# Substitutions in a minibinder against dynein light chain

The target was dynein light chain from Bilateria.

Target sequence: MAAYNKAVIKSVDLSDVMQQDAVDVAKEAVSRNVIERDIATYIKAEFDLKYSHTWHCVAGQNHGNYFTYEARHFIHFMLGHLSLLLFKAG

Starting binder sequence: SEDELSEEDRELVLSFLRGMVEAAESPREMESVLEMLRSVIEEASQGDSPEYREYKRRLEELYREAERRKAAQ

Predicted starting complex, target first:
Amino acid sequence: MAAYNKAVIKSVDLSDVMQQDAVDVAKEAVSRNVIERDIATYIKAEFDLKYSHTWHCVAGQNHGNYFTYEARHFIHFMLGHLSLLLFKAG
Amino acid sequence: SEDELSEEDRELVLSFLRGMVEAAESPREMESVLEMLRSVIEEASQGDSPEYREYKRRLEELYREAERRKAAQ
Repeated sequence: MAAYNKAVIKSVDLSDVMQQDAVDVAKEAVSRNVIERDIATYIKAEFDLKYSHTWHCVAGQNHGNYFTYEARHFIHFMLGHLSLLLFKAG
Repeated sequence: SEDELSEEDRELVLSFLRGMVEAAESPREMESVLEMLRSVIEEASQGDSPEYREYKRRLEELYREAERRKAAQ
């Protein structure tokens, strides 16, 4: 759990408030869940509730990637070794 | 129809997953990527459009590539 303290934003197209929320919600998700699928489900559920449907979250363990994304309403970030993609569908 | 992912959103997911396949450094990391791919493929199977069938095909191709890389590690 301590390994998930540090957030590194890789690429983002969200407001500053939503960007901070994504990081904060991800930290909470990791504190409550161990399995990546459960972490992703938690984050999606919180964003659907707070910002309205429909959000998608994909999570996996990786040392990171270097691809650039050109999309709207998304954030790609690392929390420790966990790589997260969160975006709004549509 | 449901809120199927747009072409742009499908490309975003594919790019993310491709990056994870390329960055995985161990069979354990690759197994995590394979689990992600299985979940995304299951979700993609909910769509019926020709675009979603092609999306699923691309995800399955990436899954096979990840399996090959895992076997080579």

All structures and binding changes reported here were predicted by computation, and none was measured.

## 1. D9E

Binder Asp9, in helix 1, lay against target Phe87 and hydrogen-bonded to the backbone of the terminal Gly90. The D9E mutant was predicted to outperform the starting design by far and became the parent for further substitutions. Glu9 kept both interactions and added target Ala89, while binder Glu8 gained contact with target Ala71. The extra methylene probably improved packing while keeping the carboxylate within reach of the backbone.

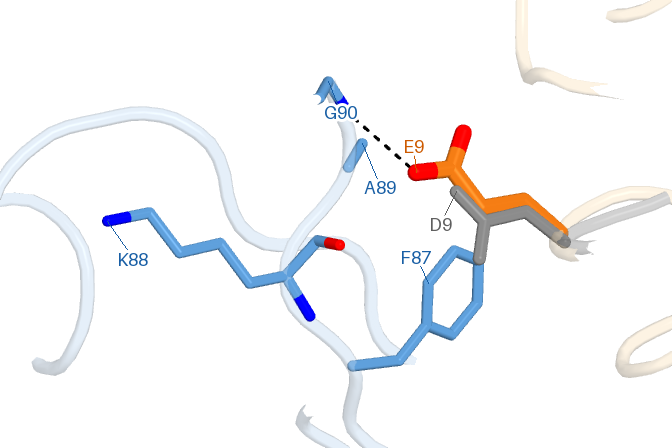
D9E beside target Phe87, Ala89 and Gly90, with the old side chain gray, the new one orange and target residues blue. Here and below, any dashes link polar atoms that lie close in one sampled model; the discussion ignores those that don't recur across predictions.

## 2. M20Q

Binder Met20, in helix 1, rested on target Gly60, Asn62 and Ser83, and its backbone hydrogen-bonded to Asn62. The predicted effect of M20Q was to weaken binding greatly, and the parent was kept. The mutant could not be placed reliably on the target. Glutamine is close to methionine in length, so the likely problem was a polar amide replacing a nonpolar side chain.

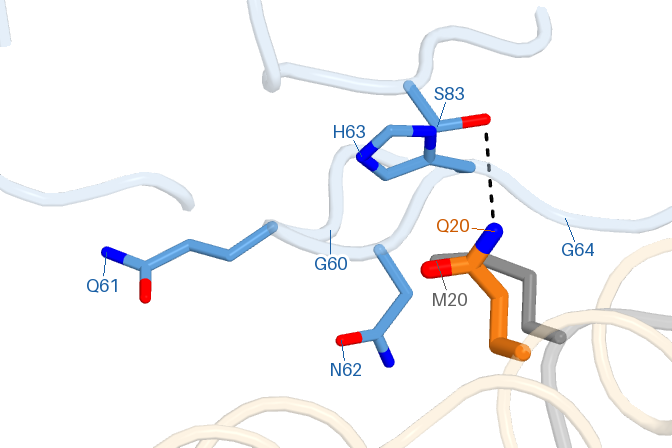
M20Q with target Gly60, Asn62 and Ser83.

## 3. A23G

Binder Ala23, in helix 1, only grazed target Asn62, Gly64 and Asn65. With A23G, the binder ended up binding better in the prediction, and the substitution was carried forward. Gly23 stayed marginally in touch with target Asn62 and Gly64, and binder Glu29 gained a hydrogen bond to the backbone of target His63. Removing the methyl group may have let the binder settle against this loop.

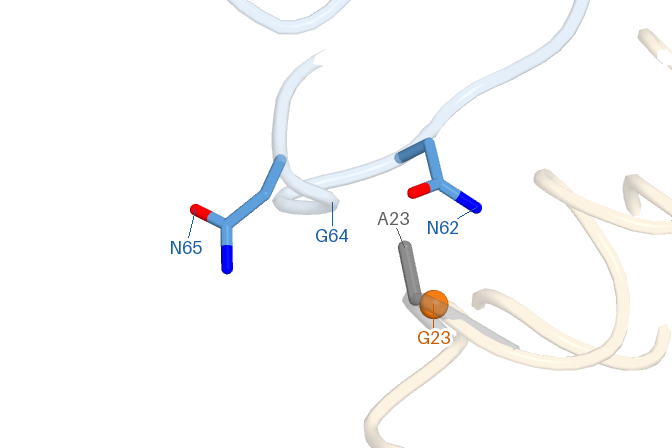
A23G with target Asn62, Gly64 and Asn65.

## 4. L12D

Binder Leu12, in helix 1, nestled among target Tyr69, Ala71, Phe74, Leu85 and Phe87. Against the parent, L12D lost heavily on predicted binding and was discarded. The binder adopted a different pose, with Asp12 merely brushing target Arg72. Burying a carboxylate among hydrophobic residues is costly, which probably drove it from the patch.

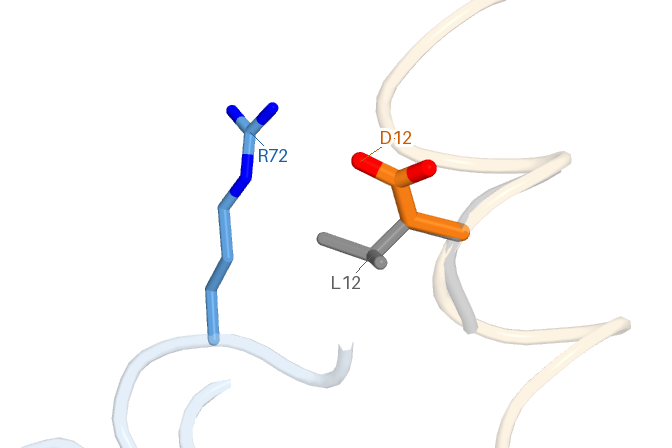
L12D with target Arg72, the old binder superposed on the new pose.

## 5. E8V/S32Y

Binder Glu8, in helix 1, touched target Ala71 and hydrogen-bonded to the Arg72 backbone. Ser32, in helix 2, lay against target Gln61 and bonded to its backbone. E8V/S32Y was predicted to underperform the parent severely and was dropped. No dependable complex emerged. Valine cannot make the side-chain hydrogen bond, and tyrosine may have been too bulky, but the effects were not separated.

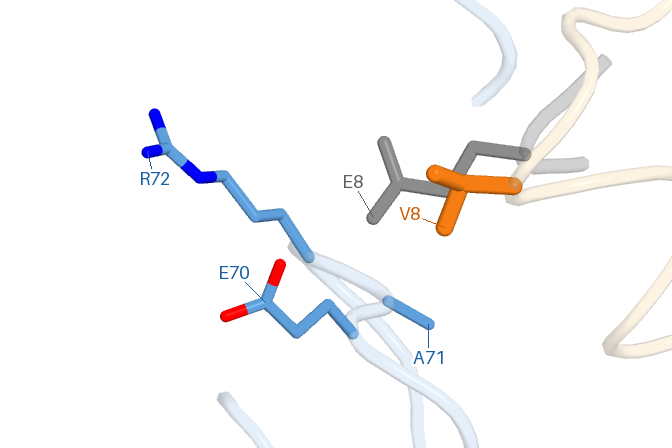
E8V with target Glu70, Ala71 and Arg72.

## 6. E9I/S32Q

Binder Glu9 contacted target Phe87, Ala89 and the Gly90 backbone, and binder Ser32 engaged target Gln61. E9I/S32Q sharply weakened predicted binding, so the parent stood. In a shifted pose, Ile9 met target Ala71 and Phe87, while Gln32 only skimmed target Glu36. Both backbone hydrogen bonds were gone, and binder Leu12 left target Tyr69 and Ala71. New contacts, including a salt bridge from binder Glu35 to target Arg37, apparently did not compensate.

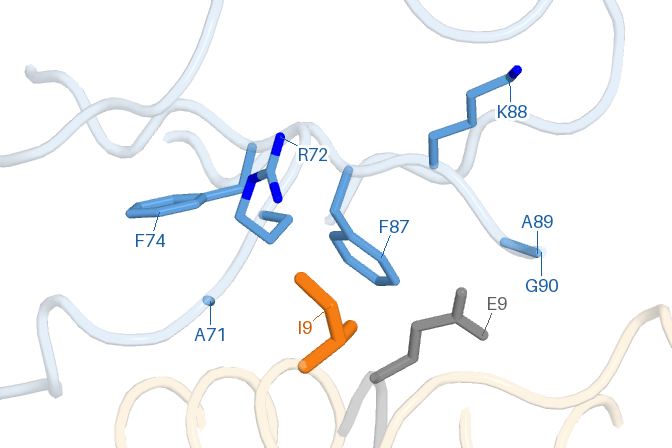
E9I with target Ala71, Phe87, Ala89 and Gly90.

## 7. V13A/M20F

In helix 1, binder Val13 leaned on target Phe87, and Met20 on target Gly60, Asn62 and Ser83. As for V13A/M20F, the binder was expected to bind far worse, and neither change was kept. Its placement was uncertain. Alanine may have left a gap, or the rigid ring may have fitted poorly where flexible methionine had lain.

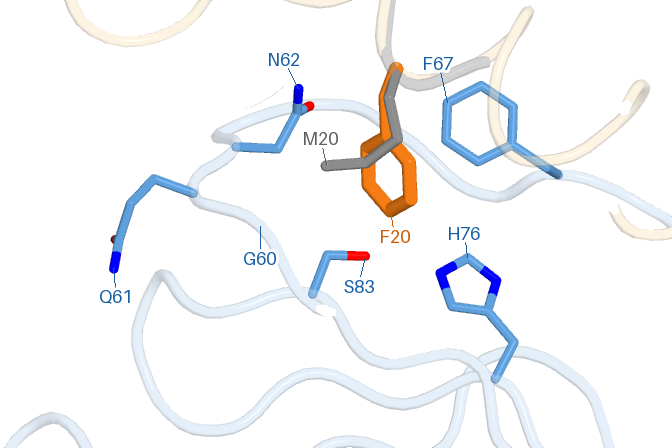
M20F with target Gly60, Asn62 and Ser83, the mutant superposed on the parent's pose.

## 8. E8I/S15E

Binder Glu8 engaged target Ala71 and the Arg72 backbone, while Ser15, also in helix 1, touched target Tyr69. Against the parent, E8I/S15E was a predicted loss by a wide margin and was set aside. The Ala71 and Tyr69 contacts survived, but Ile8 could not form the hydrogen bond, and binder Glu29 lost its hold on target His63. These losses may have contributed, although neither substitution was tested alone.

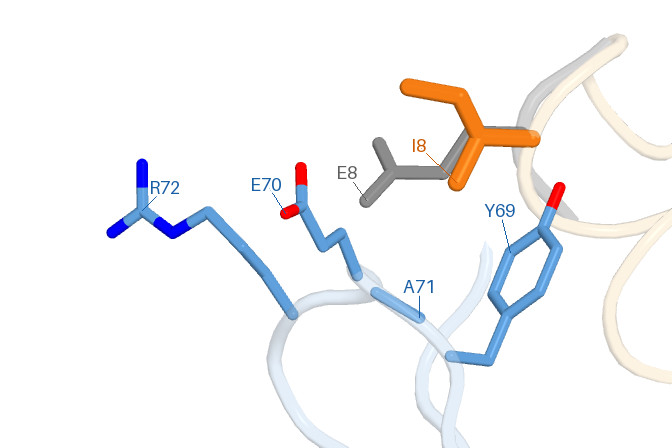
E8I with target Tyr69, Ala71 and Arg72.

## 9. L5V/E9V

Binder Leu5, in the loop before helix 1, covered target His56 and Phe87, and Glu9 engaged target Phe87, Ala89 and Gly90. L5V/E9V was predicted to fall far below the parent and was not retained. The binding arrangement was unresolved. Both valines shortened the reach toward target Phe87, and Val9 had no polar group for Gly90, so either could have been responsible.

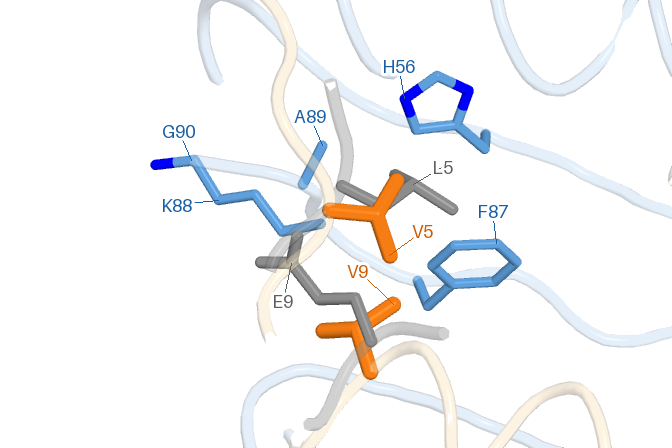
L5V/E9V with target His56, Phe87, Ala89 and Gly90.

## 10. E9D/E25Q

Binder Glu9 reached target Phe87, Ala89 and Gly90, while Glu25, in the loop between helices 1 and 2, lay against target His63. The computed effect of E9D/E25Q was much weaker binding, and the parent remained. Asp9 kept the hydrogen bond but lost Ala89, Gln25 hardly reached His63, and binder Ser32 no longer packed against target Gln61. Reversing the first substitution probably accounted for some of the decline.

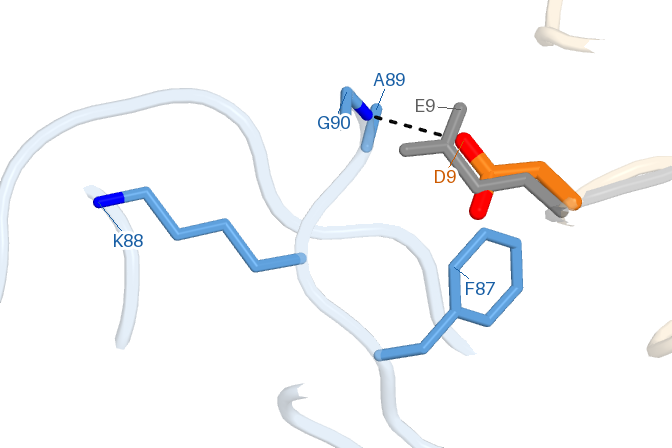
E9D with target Phe87, Ala89 and Gly90.

## 11. M36Q

Binder Met36, in helix 2, lay along the target strand at Val58, Ala59 and Gly60. With M36Q, predicted binding ended up far worse, and the mutant was not adopted. Of these partners Gln36 kept only Ala59. Binder Met20 lost target Ser83, and binder Glu29 lost target Asn62 and its bond to His63. Despite new contacts with target Glu36 and Arg37, the amide seemed to cover the strand poorly in this parent.

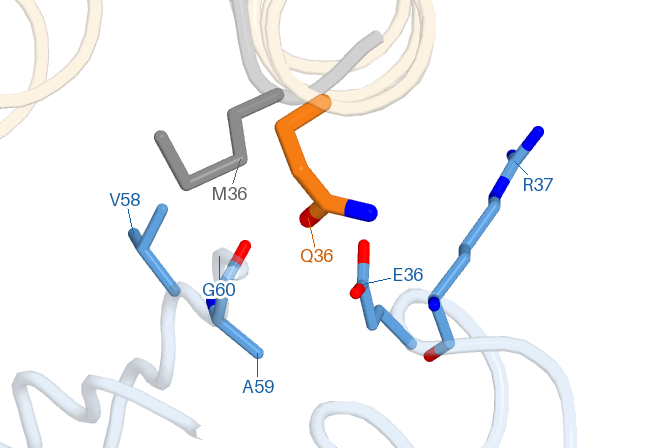
M36Q with target Val58, Ala59 and Gly60.

## 12. R18E/S39D

Binder Arg18, in helix 1, had no persistent target contact, and Ser39, in helix 2, hydrogen-bonded to target Arg37. Against the parent, R18E/S39D won on predicted binding, and both substitutions were carried forward. Asp39 formed a salt bridge with Arg37, while Glu18 remained uninvolved. Charge pairing was the likelier explanation, although an indirect contribution from Glu18 could not be excluded.

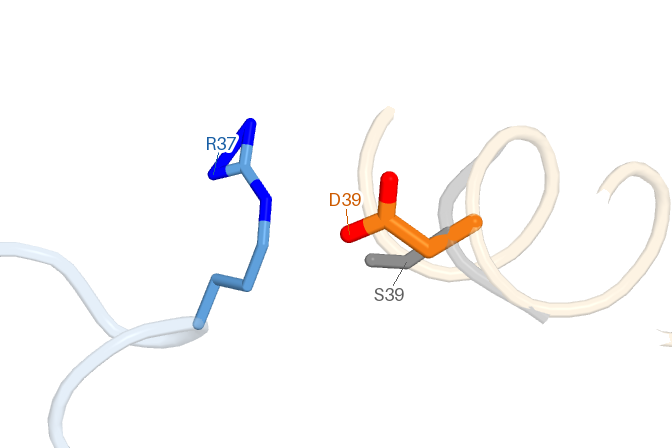
S39D with target Arg37.

## 13. M20Q/M36Q

Binder Met20 contacted target Gly60, Asn62 and Ser83, and Met36 covered target Val58 to Gly60. M20Q/M36Q was predicted to underperform the parent greatly and was discarded. Gln20 touched Gly60 and hydrogen-bonded to the target Gln61 backbone, and Gln36 bonded to target Glu36. Binder Glu25 and Glu29 lost packing along target Gln61 to His63. The new hydrogen bonds apparently could not replace the methionines' nonpolar contacts.

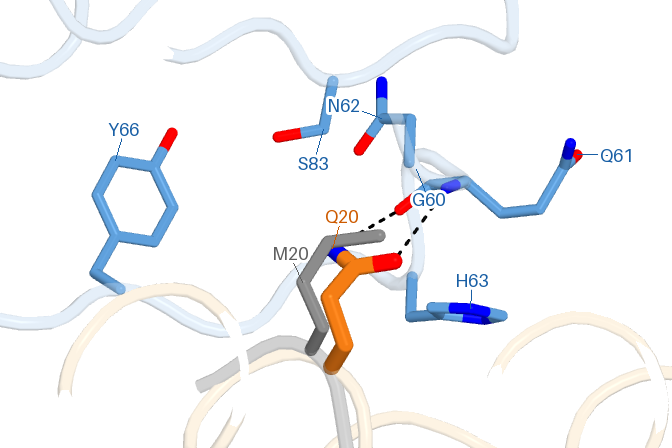
M20Q with target Gly60, Gln61, Asn62 and Ser83.

## 14. E11M/E43D

Binder Glu11, in helix 1, made glancing contact with target Tyr69, as did Glu43, in helix 2, with target His56. E11M/E43D weakened modelled binding considerably, leaving the parent in place. Met11 remained peripheral, Asp43 had no stable partner, and binder Ser15 gained target Phe67. These small contact changes did not explain so large a decline.

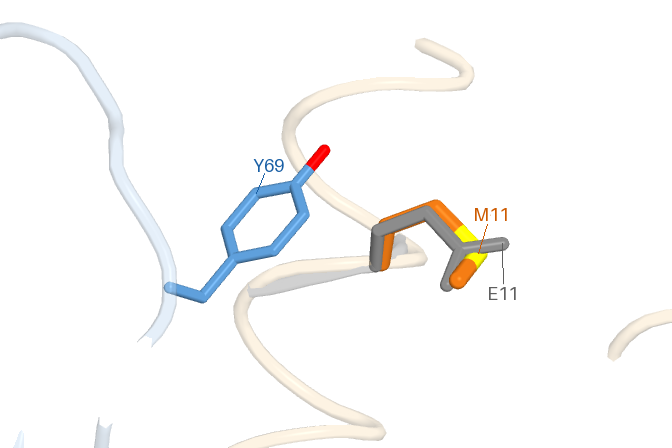
E11M with target Tyr69.

## 15. V13F/M36Q

Binder Val13 touched target Phe87, and Met36 lay over target Val58, Ala59 and Gly60. As for V13F/M36Q, the binder was predicted to bind better, and this mutant became the parent. The pose shifted, with Phe13 spanning target His56, Val58 and Phe87. Gln36 met target Arg37 and Val58 and hydrogen-bonded to the Ala59 backbone. The backbone bond to target Asn62 passed from binder Met20 to Phe16.

Because M36Q alone had fared badly in an earlier parent, the larger ring at position 13 probably supplied the extra packing and allowed a pose that suited glutamine. V13F was not tested alone, however.

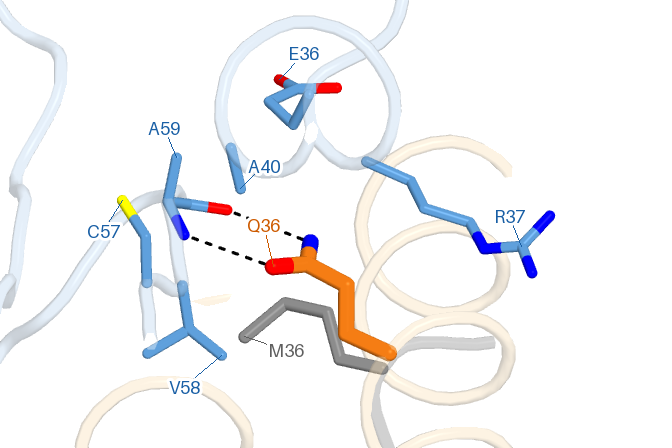
M36Q with target Arg37, Val58 and Ala59, the old binder superposed on the new pose.

## 16. E35L

Binder Glu35, in helix 2, rested against target Arg37. Against the parent, E35L roughly tied on predicted binding and was not carried forward. Leu35 kept that contact, while binder Ser32 exchanged its interactions with target Glu36 for a hydrogen bond to the Arg37 backbone. Position 35 appeared to need no charge, perhaps because binder Asp39 already paired with the arginine.

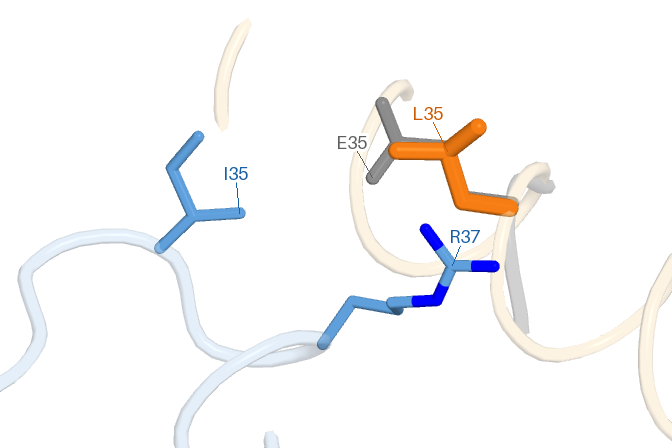
E35L with target Ile35 and Arg37.

## 17. D3I/M20Q

Binder Asp3, in the N-terminal loop, had no lasting target contact, and Met20 now lay on target Val58 and Ala59. D3I/M20Q was predicted to trail the parent by far and was dropped. No reliable pose was found. Given its earlier result alone, M20Q was the more probable cause.

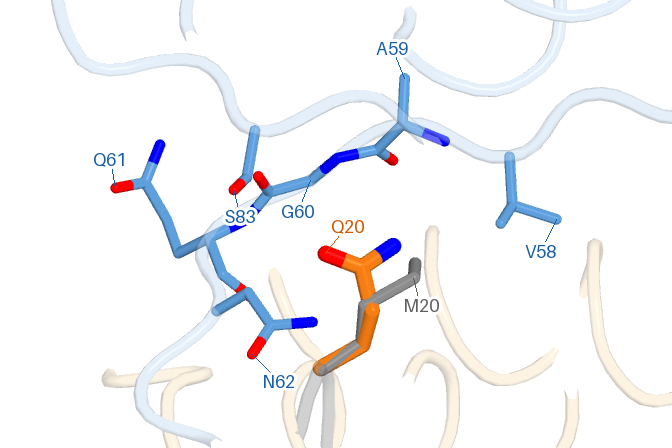
M20Q with target Val58, Ala59 and Gly60, the mutant superposed on the parent's pose.

## 18. M20Q/E29Q

Binder Met20 contacted target Val58 and Ala59, while Glu29, in helix 2, just reached target Gln61. The predicted effect of M20Q/E29Q was weaker binding, and the parent was retained. Gln20 moved to target Gly60 and Asn62, and Gln29 packed against Gln61. Binder Phe16 gained target Ala59 but lost Asn62, and binder Leu5 lost target Ala89. The decline was milder than in other M20Q mutants, possibly because Gln29 partly compensated.

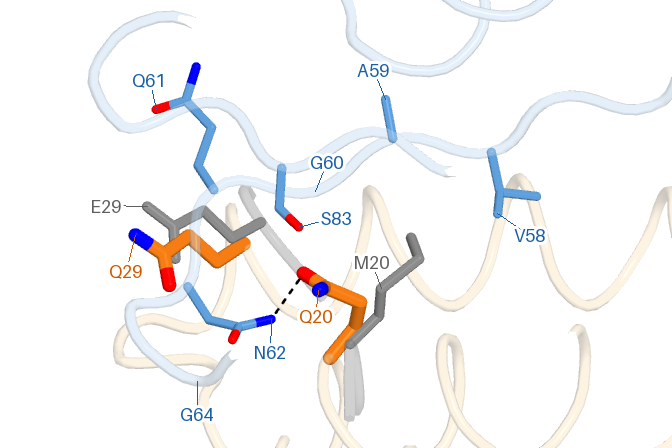
M20Q/E29Q with target Val58, Ala59, Gly60, Gln61 and Asn62.

## 19. M20K

Binder Met20 covered the nonpolar target residues Val58 and Ala59. With M20K, the binder ended up far worse in computed binding, and the parent was kept. The mutant had no well-defined position on the target. Lysine is also long and flexible, but its charge was probably costly to bury there.

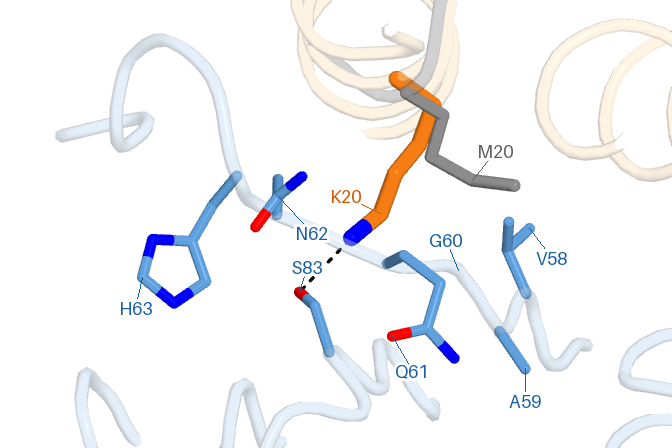
M20K with target Val58, Ala59 and Gly60.

## Final design and interface preferences

The best design was the mutant from section 15, carrying D9E/V13F/R18E/A23G/M36Q/S39D. It was predicted to bind far better than the starting design, with a confidently modelled interface.

Final binder sequence: SEDELSEEERELFLSFLEGMVEGAESPREMESVLEQLRDVIEEASQGDSPEYREYKRRLEELYREAERRKAAQ

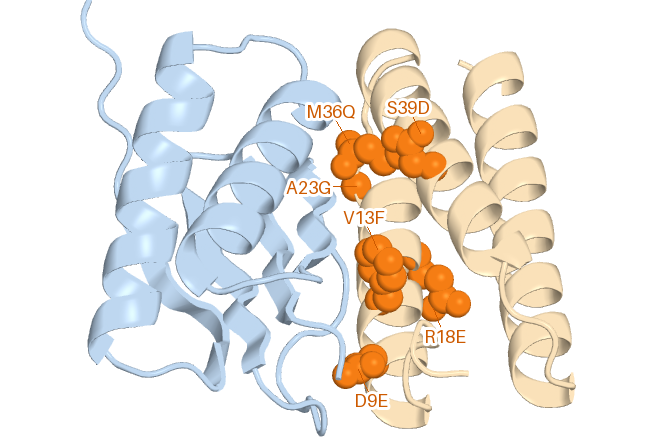
The final complex, with the target pale blue, the binder pale orange and side chains that differ from the start shown as orange spheres.

The predictions favored a hydrophobic face built from binder Leu5, Leu12, Phe13, Phe16, Leu17 and Met20, covering the target surface around His56, Val58, Phe74, Leu85 and Phe87. Phe16 packed broadly and Leu17 touched Val58, but neither was varied. Position 20 favored flexible, nonpolar methionine, since every mutant replacing it was predicted to bind worse.

Around this face, the predictions favored Glu9 reaching target Ala89 and the Gly90 backbone, and a small Gly23 near the target Asn62 loop. Acidic Asp39 opposite target Arg37 was favored in combination with Glu18, and Gln36 only alongside Phe13. Position 35 accepted either glutamate or leucine.

The predictions argued against charge at binder positions 12 and 20 and against glutamine at 20. Less certainly, because the substitutions came in pairs, they also disfavored branched nonpolar residues in place of Glu8 or Glu9 and larger side chains in place of Ser32.